# Designing an antibody Fv against an ABM domain-containing protein from *Novosphingobium*

Target, which may be one domain of the full protein: MAIGGLVRLVPKPGAEAELLERVRDIVEDVRGEPGNVVAYVLRDDANPDDVLMFELFADDAAIAAHRAAPHSHEKGPKIAALLAKPMESQFVETRESLG

Starting antibody Fv, with VH and VL each numbered sequentially from 1: VH: EVKLVESGGGLVAPGGSLKLSCAASGFTFSKYIFSWVRQTPEKRLEWVAYINNDGSQKYYPDTVKGRFTISRDNAKNTLYLQMSSLKSEDTAIYYCIRKKNGDQYWGQGTTLTVSS VL: DVLMTQTPLSLPVSLGDQASISCRSSQTEGNINLLGSVEWYLQKPGQSPKLLIYRNTSRASGVPDRFSGSGSGTDFTLKISRVEAEDLGVYYCFQNAGEHQTFGGGTKLEIK

Modelled complex:
Amino acid sequence: MAIGGLVRLVPKPGAEAELLERVRDIVEDVRGEPGNVVAYVLRDDANPDDVLMFELFADDAAIAAHRAAPHSHEKGPKIAALLAKPMESQFVETRESLG
Amino acid sequence: EVKLVESGGGLVAPGGSLKLSCAASGFTFSKYIFSWVRQTPEKRLEWVAYINNDGSQKYYPDTVKGRFTISRDNAKNTLYLQMSSLKSEDTAIYYCIRKKNGDQYWGQGTTLTVSS
Amino acid sequence: DVLMTQTPLSLPVSLGDQASISCRSSQTEGNINLLGSVEWYLQKPGQSPKLLIYRNTSRASGVPDRFSGSGSGTDFTLKISRVEAEDLGVYYCFQNAGEHQTFGGGTKLEIK
């Protein structure tokens, strides 16, 4: 079973477009990580300025590689500077095999 | 029955070296990631090393980076921690830990004392 | 690096009380780690630590439902709805942020 998370990033006023651009950029790097299954940038219809990320990883080693990835350290500070509050996350696990 | 048995602890002078072993049995060793965690005499817990399934990924905190090396021999079902340039603050009980999601197994620990 | 500030250091209770233990991570918006996760451990005298909660909120196998974990971001809480004698010991929070994996300083849960 794959493991992942849904993450909400809430931009500071005026930072909405830049946040989306920077999140799209880092998500492309995430798709290249060993053991990444999927990574998406999502729009929340109820809060359309917020950026949602949905990511799935094959196993614990894939999550460990994600946590240690150089692009997180290289790109993270600029993304964090655009947030009104700490990002929120919810862990999920697939109930089915990913085919 | 899952078993993790640490060994190789002892008394070492500052600047010395020691290699810890963790012998595993009762499960498929190569299916798991492992960590070493130590507990100081003050009862603080400190993570000291991580290794993935095939040993291609290893991570360390700055406090031990360059001095400690984690390794594994999947054919022998054994995890290792090679320690060098030991300091008095390395004195602790060292645990090996098998991890898979919320399924964790901790060994009984082996004690390292670094003292002149 | 990431620091985990755990409070309180000592938590005296009566059996049957609710107990609450807090951890605050110094991990900030400057390190985007989407799956940095918090675990909670109980260590009883003479034993190695045992996992109670992983991935912020999930109970490990065999852990009673009176234990619950909550929080995300930087603030995390372990609650015990009705403390039993077997729950006494030292609790540790732990955050795994990859190359920064840090335990809290511990909270001793003890009888008043």

The structures and binding outcomes on this page all come from a structure prediction model; none has been measured in the laboratory.

## VL L34N and L35F

The starting design is the first current lead. This step makes two neighboring swaps in CDR-L1. VL Leu34 packs against target Val7, Met53 and Met87. VL Leu35 sits against target Phe57, Ile63, His66 and Phe91, and its backbone hydrogen-bonds to target Arg67.

The pair is predicted to weaken binding, so the current lead stays as it is. VL Phe35 still finds plenty of surface, packing on target Gly5, Val7, Glu55, Phe57 and Phe91. VL Asn34, however, has only a slight contact with target Arg67. A likely reason is that a polar asparagine replaces the oily leucine that faced the two methionines, though the step cannot separate the two swaps.

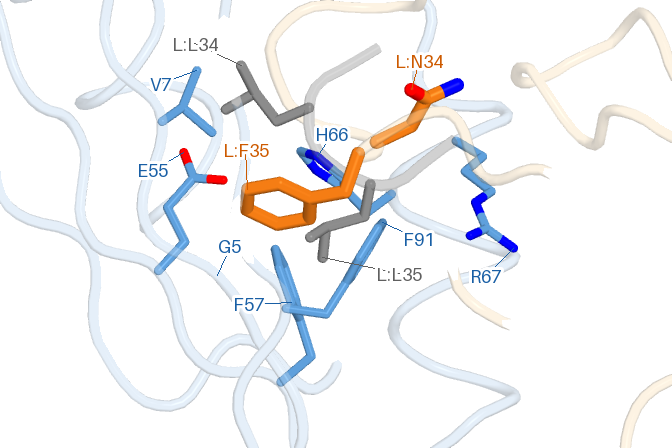
Close-up of VL L34N and L35F, with the old side chains in gray, the new ones in orange and target residues, including Val7, Phe57, Arg67 and Phe91, in blue. In every panel, a dashed line is a polar contact in that particular model; a bond that most other predictions lack is treated as absent in the text.

## VL R55T

VL Arg55, in CDR-L2, packs on target Ile3 and Phe91 and forms a salt bridge with target Glu93. This swap puts a shorter, uncharged threonine in its place.

The modelled interface deteriorates sharply, and the swap is dropped. The antibody is now placed differently on the target, with VL Thr55 against target Arg24 and Asp25. Threonine carries no charge to pair with Glu93, so losing the salt bridge probably contributes to the shift.

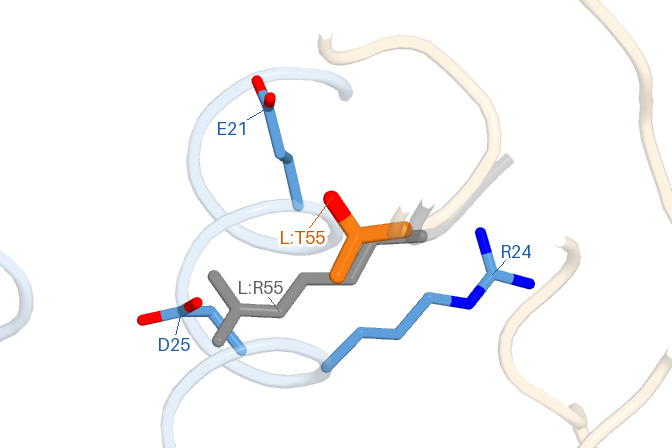
Close-up of VL R55T, with the old binder laid onto the new pose and target residues Glu21, Arg24 and Asp25 drawn.

## VL L35V

Here the swap at VL position 35 is to valine, which is apolar like leucine but smaller. In the current lead, VL Leu35 packs on target Phe57, Ile63, His66 and Phe91, and its backbone hydrogen-bonds to target Arg67.

This one is computed to be highly unfavorable, and leucine stays. The model does not settle on a reliable placement for the antibody, so there are no new contacts worth interpreting. Valine's smaller side chain may fill the site less well, but that remains an inference.

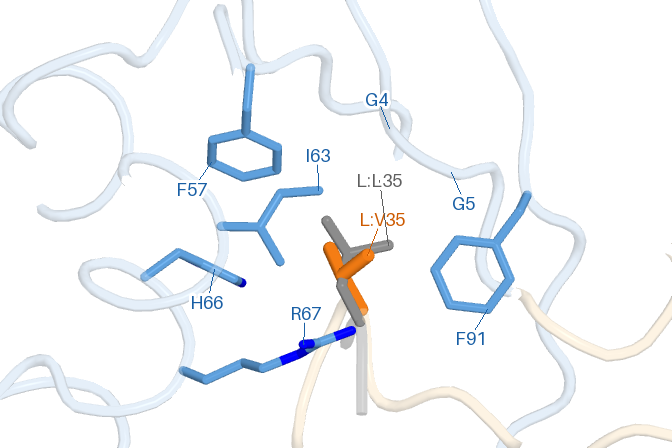
Close-up of VL L35V, with target residues Phe57, Ile63, His66, Arg67 and Phe91 among those drawn.

## VL N56H

VL Asn56 is next to Arg55 in CDR-L2 and packs on target Phe91. The swap to histidine brings in an aromatic ring that can also hydrogen-bond.

The modelled interface improves, and N56H is carried forward in the current lead. VL His56 keeps the packing on target Phe91 and adds a hydrogen bond to target Ser89. That combination of ring and polar group plausibly suits a spot where an aromatic residue and a serine lie close together. Not every neighbor gains: VL Ser37 loses its hydrogen bond to target Arg67, while VL Leu35 picks up target Gly5.

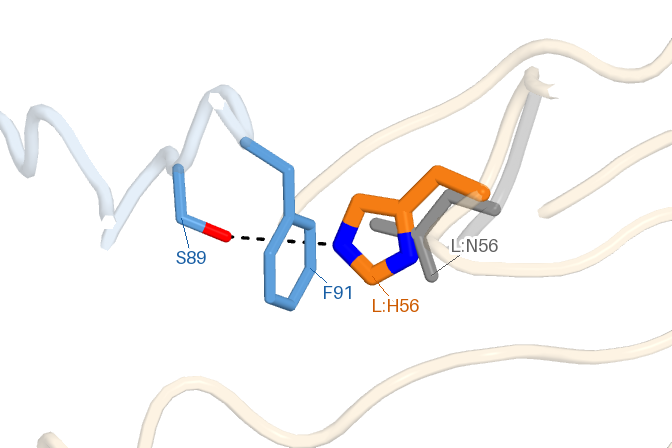
Close-up of VL N56H, with target residues Ser89 and Phe91 drawn.

## VL N33I and L34F

Two adjacent CDR-L1 residues change in this step. In the current lead, VL Asn33 packs on target Met53 and its backbone hydrogen-bonds to target His66. VL Leu34 packs on target Arg67, with a backbone hydrogen bond to the same residue. Both replacements are larger and apolar.

Together they are predicted to strengthen binding, and both join the current lead. VL Phe34 now packs on target Ile26, Met53, His66 and Met87, and its backbone bonds to His66. VL Ile33 takes over the packing on Arg67. The broad, oily ring at position 34 probably suits the apolar side chains around it, but the two swaps were made together and neither can claim the gain alone.

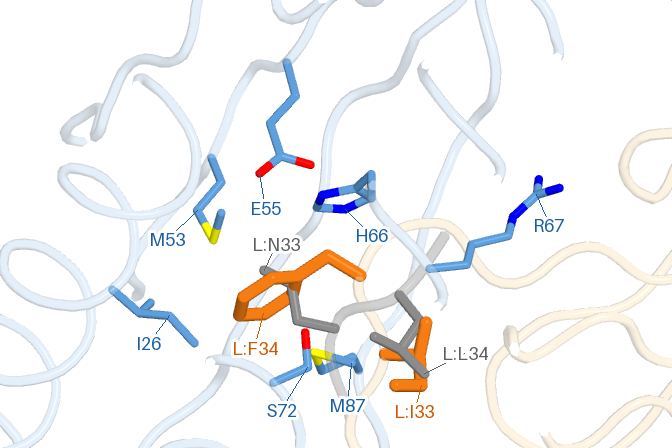
Close-up of VL N33I and L34F, with target residues Ile26, Met53, His66, Arg67 and Met87 among those drawn.

## VL L35W

This step returns to VL Leu35, which in the current lead packs on target Gly4, Gly5, Val7 and Phe91 and keeps its backbone hydrogen bond to target Arg67. The swap is to tryptophan, the largest side chain.

It is computed to be unfavorable, so leucine remains. VL Trp35 actually touches more of the target, adding Phe57 and Glu55, the latter also through a hydrogen bond. Its neighbors lose out: VL Phe34 gives up its backbone bond to target His66, and VL His56 its hydrogen bond to target Ser89. The likely explanation is bulk, with the large ring system disturbing the residues beside it.

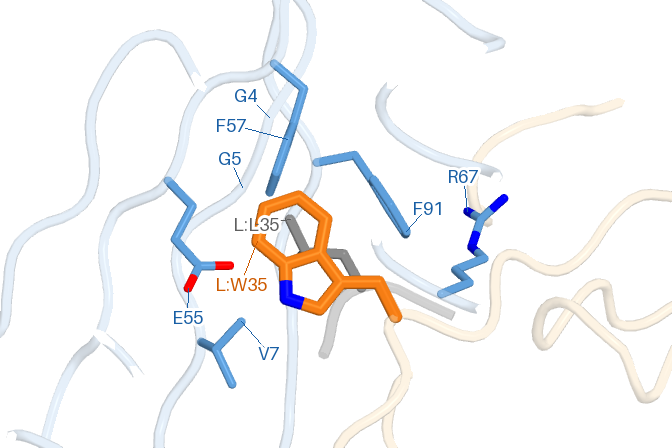
Close-up of VL L35W, with target residues Val7, Glu55, Phe57, Arg67 and Phe91 among those drawn.

## VL I33N and G36A

One swap here returns VL position 33 to asparagine, and the other adds a methyl group at VL Gly36. VL Ile33 packs on target Arg67, while VL Gly36 has only slight contact with target Arg67 and Phe91.

The modelled interface is essentially unchanged, and the current lead is kept without either swap. VL Asn33 merely grazes target Arg67 and Met87, and VL Ala36 makes similarly light contact with Arg67, Ser89 and Phe91. Hydrogen bonds from VL Phe34 and VL His56 disappear as well. The contacts alone would suggest a loss, so they do not explain the level result.

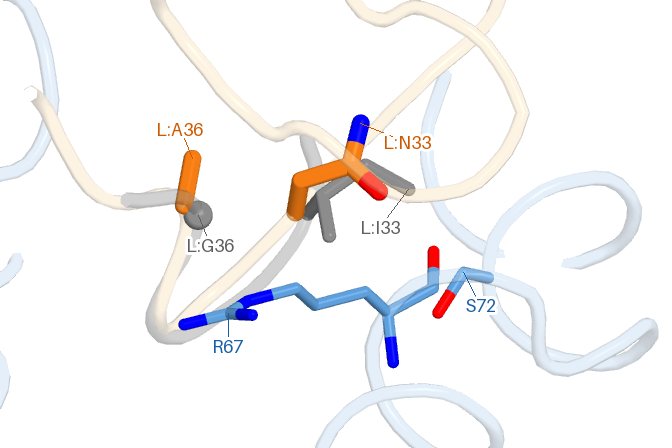
Close-up of VL I33N and G36A, with target residues Arg67 and Ser72 drawn.

## VH Y50D

The heavy chain changes for the first time. VH Tyr50, in CDR-H2, packs on target Ala64, and the swap replaces its aromatic ring with a small, negatively charged side chain.

The prediction barely moves, and tyrosine is retained. VH Asp50 has no lasting contact with the target. Since Tyr50 touches just one small alanine, its ring probably contributes little at this site.

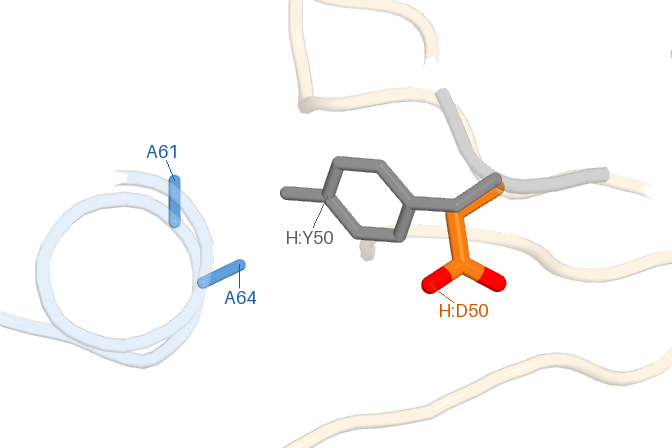
Close-up of VH Y50D, with target residues Ala61 and Ala64 drawn.

## VL R55H and H56D

Both swaps fall in CDR-L2. VL Arg55 packs on target Ile3 and Phe91 and forms the salt bridge with target Glu93. VL His56 packs on Phe91 and hydrogen-bonds to target Ser89.

The pair is predicted to weaken binding greatly, and neither swap is kept. VL His55 retains only the packing on Phe91, and VL Asp56 is left with a glancing contact to Ser89. Histidine is a weaker positive charge than arginine, which fits the missing salt bridge, but the harm cannot be divided between the two positions.

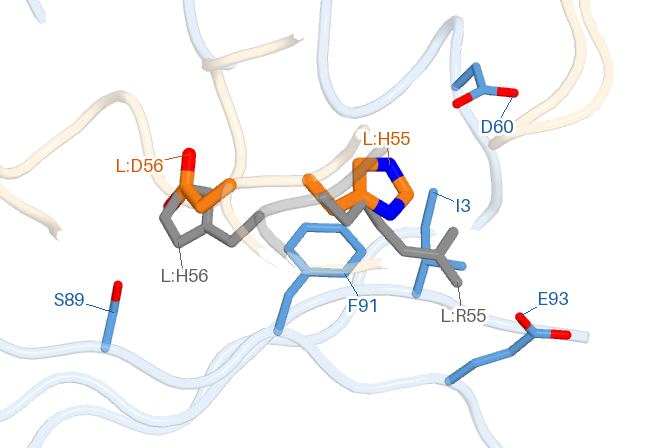
Close-up of VL R55H and H56D, with target residues Ile3, Ser89, Phe91 and Glu93 among those drawn.

## VL I32Q and A97D

This step pairs a CDR-L1 swap with one in CDR-L3. VL Ile32 packs on target Gly76, Ala80 and Met87, and VL Ala97 lightly touches target Arg67.

The modelled interface deteriorates, leaving the current lead in place. VL Gln32 reaches Gly76, Pro77, Ala80 and Met87, but only loosely, and VL Asp97 touches Arg67 no more firmly than alanine did. Flexible, polar glutamine is probably a poor substitute for isoleucine against this largely apolar patch. The accompanying A97D could also play a part.

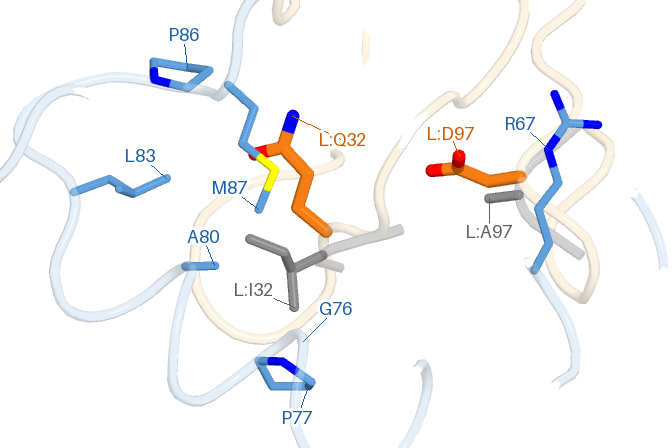
Close-up of VL I32Q and A97D, with target residues Arg67, Gly76, Pro77, Ala80 and Met87 among those drawn.

## VH N53S and VL G98P

One swap lies in CDR-H2 and the other in CDR-L3. VH Asn53 only brushes target Ala61, and VL Gly98 has faint contact with target Arg67 and Ala68.

The combination is computed to be very unfavorable, and both swaps are discarded. VH Ser53 makes no lasting contact, whereas VL Pro98 packs more fully on Arg67. VH Ile33 also loses its packing on Ala61. These modest changes do not account for such a large drop. Proline's restriction of the loop backbone is one possible cause, but the step does not isolate it.

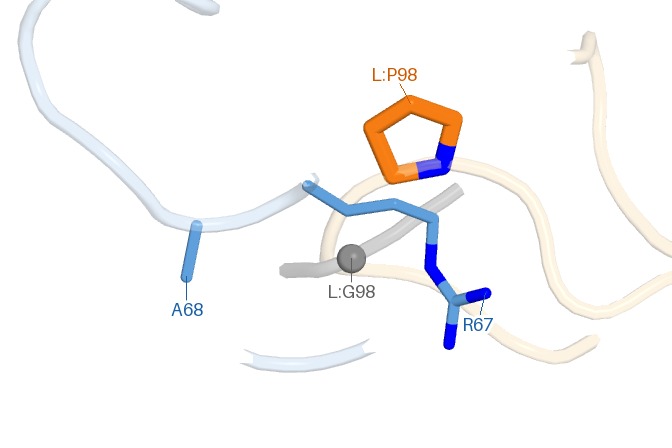
Close-up of VL G98P, with target residues Arg67 and Ala68 drawn.

## VL I33N and E99A

Asparagine comes back at VL position 33, this time alongside a CDR-L3 swap. VL Ile33 packs on target Arg67, and VL Glu99 lightly touches target Ala68.

This pair is predicted to weaken binding, so the current lead does not change. VL Asn33 has no steady contact with the target, and VL Ala99 makes only a slight one with Arg67. The same I33N swap was level when paired with G36A, so it does not explain the loss by itself. Removing glutamate's negative charge near Arg67 may matter, but the contacts do not prove it.

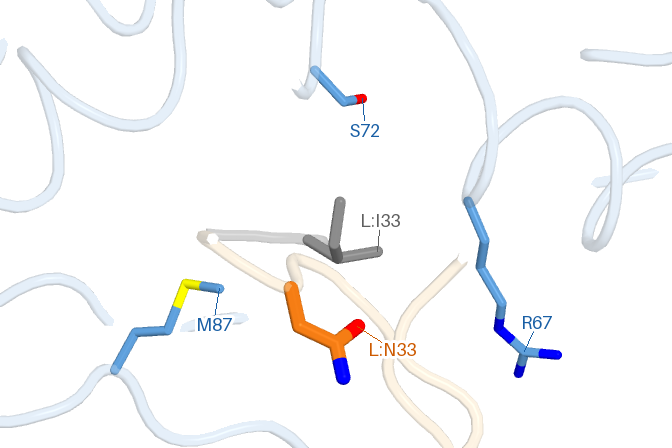
Close-up of VL I33N, with target residues Arg67, Ser72 and Met87 drawn.

## VL S37N

VL Ser37, at the end of CDR-L1, packs on target Phe91. The swap to asparagine keeps the position polar but makes the side chain larger.

The modelled interface deteriorates, and serine stays. VL Asn37 has only loose contact with target Arg67 and Phe91. Nearby, VL Ile33 loses its packing on Arg67, and VL Leu35 exchanges target Gly4 for Phe57. The extra size of asparagine may be what unsettles this stretch.

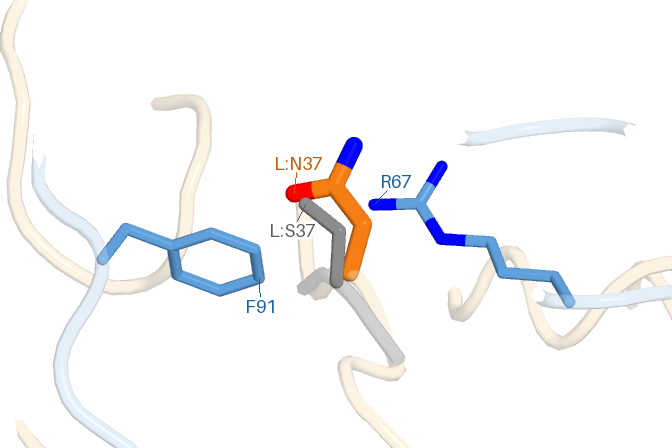
Close-up of VL S37N, with target residues Arg67 and Phe91 drawn.

## VH N53D and VL E29D

Both positions lie at the margins of the interface. VH Asn53 grazes target Ala61, and VL Glu29 grazes target Ala80 and Ala81. Each becomes aspartate.

The two swaps together are computed to be unfavorable, and neither is adopted. Both aspartates lack steady target contacts, and VH Ile33 loses its packing on target Asp60, although VL Leu35 gains target Ile63. Contacts this slight leave the result only partly explained.

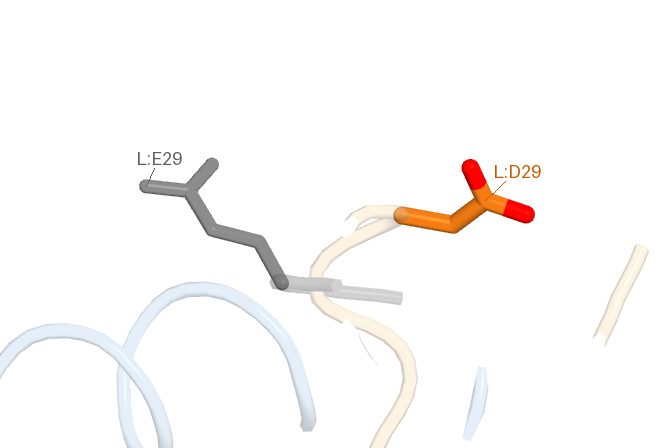
Close-up of VL E29D, with the old binder laid onto the new pose; no target residue is close enough to be drawn.

## VH Y50P and VL G30E

VH Tyr50, packed on target Ala64, becomes proline. In CDR-L1, VL Gly30, which lightly touches target Pro77, becomes glutamate.

The modelled interface deteriorates badly, and the current lead stands. VH Pro50 touches nothing steadily, and VL Glu30 only skims target His73. Because Y50D also lost the contact with Ala64 yet came out level, the missing tyrosine ring is not enough to explain this result. Proline's rigidity or the new charge at position 30 could be responsible.

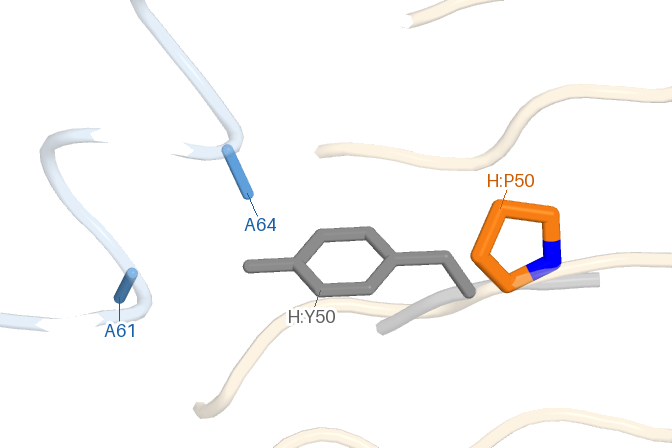
Close-up of VH Y50P, with target residues Ala61 and Ala64 drawn.

## VL L35I

Another swap at VL Leu35 brings in isoleucine, which has the same number of atoms as leucine but branches closer to the backbone. The leucine packs on target Gly4, Gly5, Val7 and Phe91 and has a backbone hydrogen bond to target Arg67.

It is predicted to weaken binding, and leucine is kept. VL Ile35 only lightly touches Arg67, Ser89 and Phe91, and the backbone bond is gone. VL Phe34 also loses target Ile26 and Met53, which VL Ile33 now contacts. With size unchanged, the shape of the side chain is the probable issue.

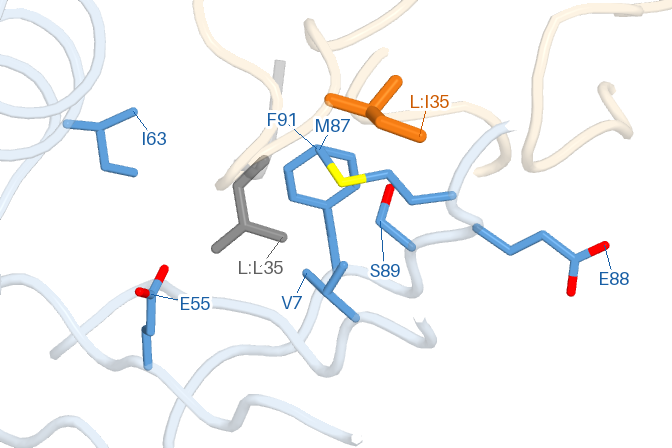
Close-up of VL L35I, with target residues Val7, Ile63, Met87, Ser89 and Phe91 among those drawn.

## VL I32Y and G36A

VL Ile32 packs on target Gly76, Ala80 and Met87, and here it becomes tyrosine. The step also repeats G36A, at a glycine that lightly touches target Arg67 and Phe91.

The modelled interface improves, and both swaps enter the current lead. VL Tyr32 packs on target Ser72, His73, Gly76 and Pro77 and hydrogen-bonds to His73, while VL Ala36 touches the same residues as the glycine did. VL Leu35 also gains target Glu55, Phe57 and Ile63. Tyrosine's mix of aromatic surface and a polar hydroxyl plausibly suits this helix-lined edge, but G36A came with it, so the credit is shared.

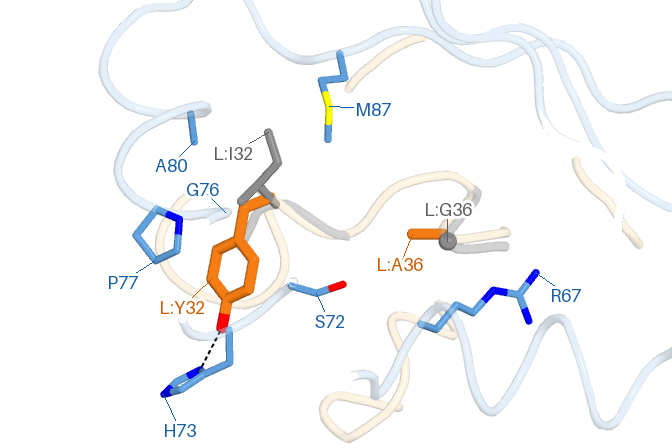
Close-up of VL I32Y and G36A, with target residues Ser72, His73, Gly76, Pro77 and Ala80 among those drawn.

## VL Y32W and S37T

VL Tyr32, with its packing on target Ser72, His73, Gly76 and Pro77 and its hydrogen bond to His73, becomes tryptophan. VL Ser37, which packs on target Phe91 and hydrogen-bonds to target Arg67, becomes threonine.

The outcome is about level, so tyrosine and serine stay. VL Trp32 packs on Ser72, Gly76 and Pro77, and its side chain hydrogen-bonds to the backbone of Ser72. VL Thr37 packs on Arg67 and Phe91. Both new residues keep substantial contact, which is consistent with the small net effect.

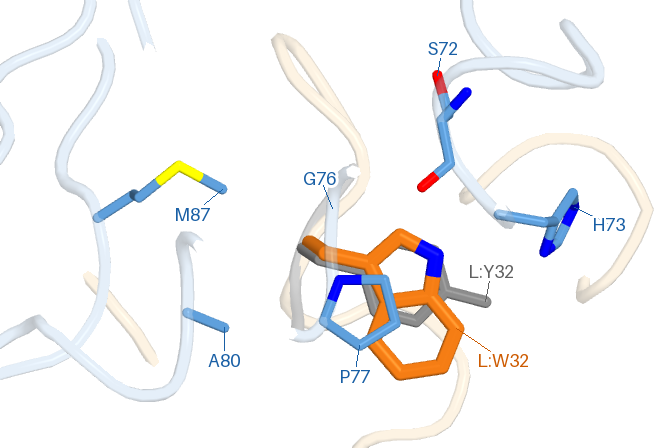
Close-up of VL Y32W, with target residues Ser72, His73, Gly76 and Pro77 among those drawn.

## The final design

The best design carries five swaps, all in VL: I32Y, N33I, L34F, G36A and N56H. Its modelled interface is far better than that of the starting antibody.

Final antibody Fv, VH and VL: VH: EVKLVESGGGLVAPGGSLKLSCAASGFTFSKYIFSWVRQTPEKRLEWVAYINNDGSQKYYPDTVKGRFTISRDNAKNTLYLQMSSLKSEDTAIYYCIRKKNGDQYWGQGTTLTVSS VL: DVLMTQTPLSLPVSLGDQASISCRSSQTEGNYIFLASVEWYLQKPGQSPKLLIYRHTSRASGVPDRFSGSGSGTDFTLKISRVEAEDLGVYYCFQNAGEHQTFGGGTKLEIK

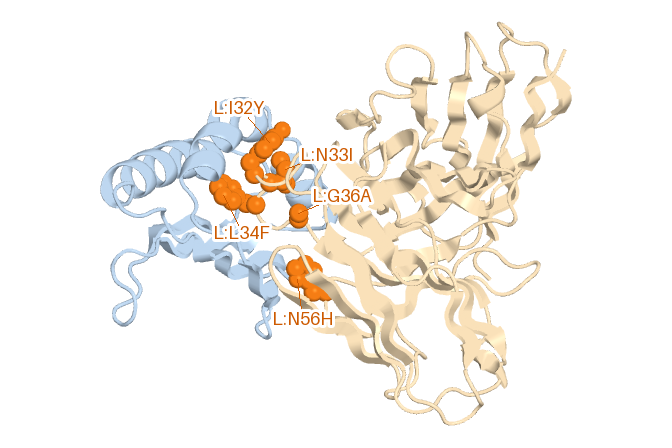
The whole final complex, with the target in pale blue, the binder in pale orange and the side chains that differ from the start as orange spheres.

## What this target wants from a binder

The predictions favor a binder that leads with its light chain, above all CDR-L1. At VL position 35 they favor leucine: valine, isoleucine and tryptophan all did worse alone, as did phenylalanine alongside L34N. The site seems to want an apolar side chain of leucine's particular size and shape.

At VL position 55, arginine looks important for its charge, which pairs with target Glu93. Threonine there was very unfavorable, and so was histidine, though the latter came with H56D. Beside it, histidine at position 56 is favored over asparagine, and that swap was tested alone.

An aromatic residue is favored at VL position 32, near target Ser72, His73, Gly76 and Pro77. Tyrosine and tryptophan both appear to serve, while glutamine fared worse in a paired step. Phenylalanine at position 34 suits the apolar pocket around target Ile26, Met53 and Met87, but it was introduced with N33I, and asparagine at 33 gave mixed results later. At position 37, a small side chain looks best: serine is sound, threonine was tolerated in a pair, and asparagine did worse.

The heavy chain gives supporting contacts around target Asp60, Ala61, Ala64 and Ala68. VH Tyr50 seems replaceable by aspartate, but the step containing proline there went badly. The predictions also advise caution with proline at VL position 98 and with changes at VH Asn53, although those swaps were only tried in pairs. More contact is not a reliable guide by itself, as tryptophan at VL position 35 shows.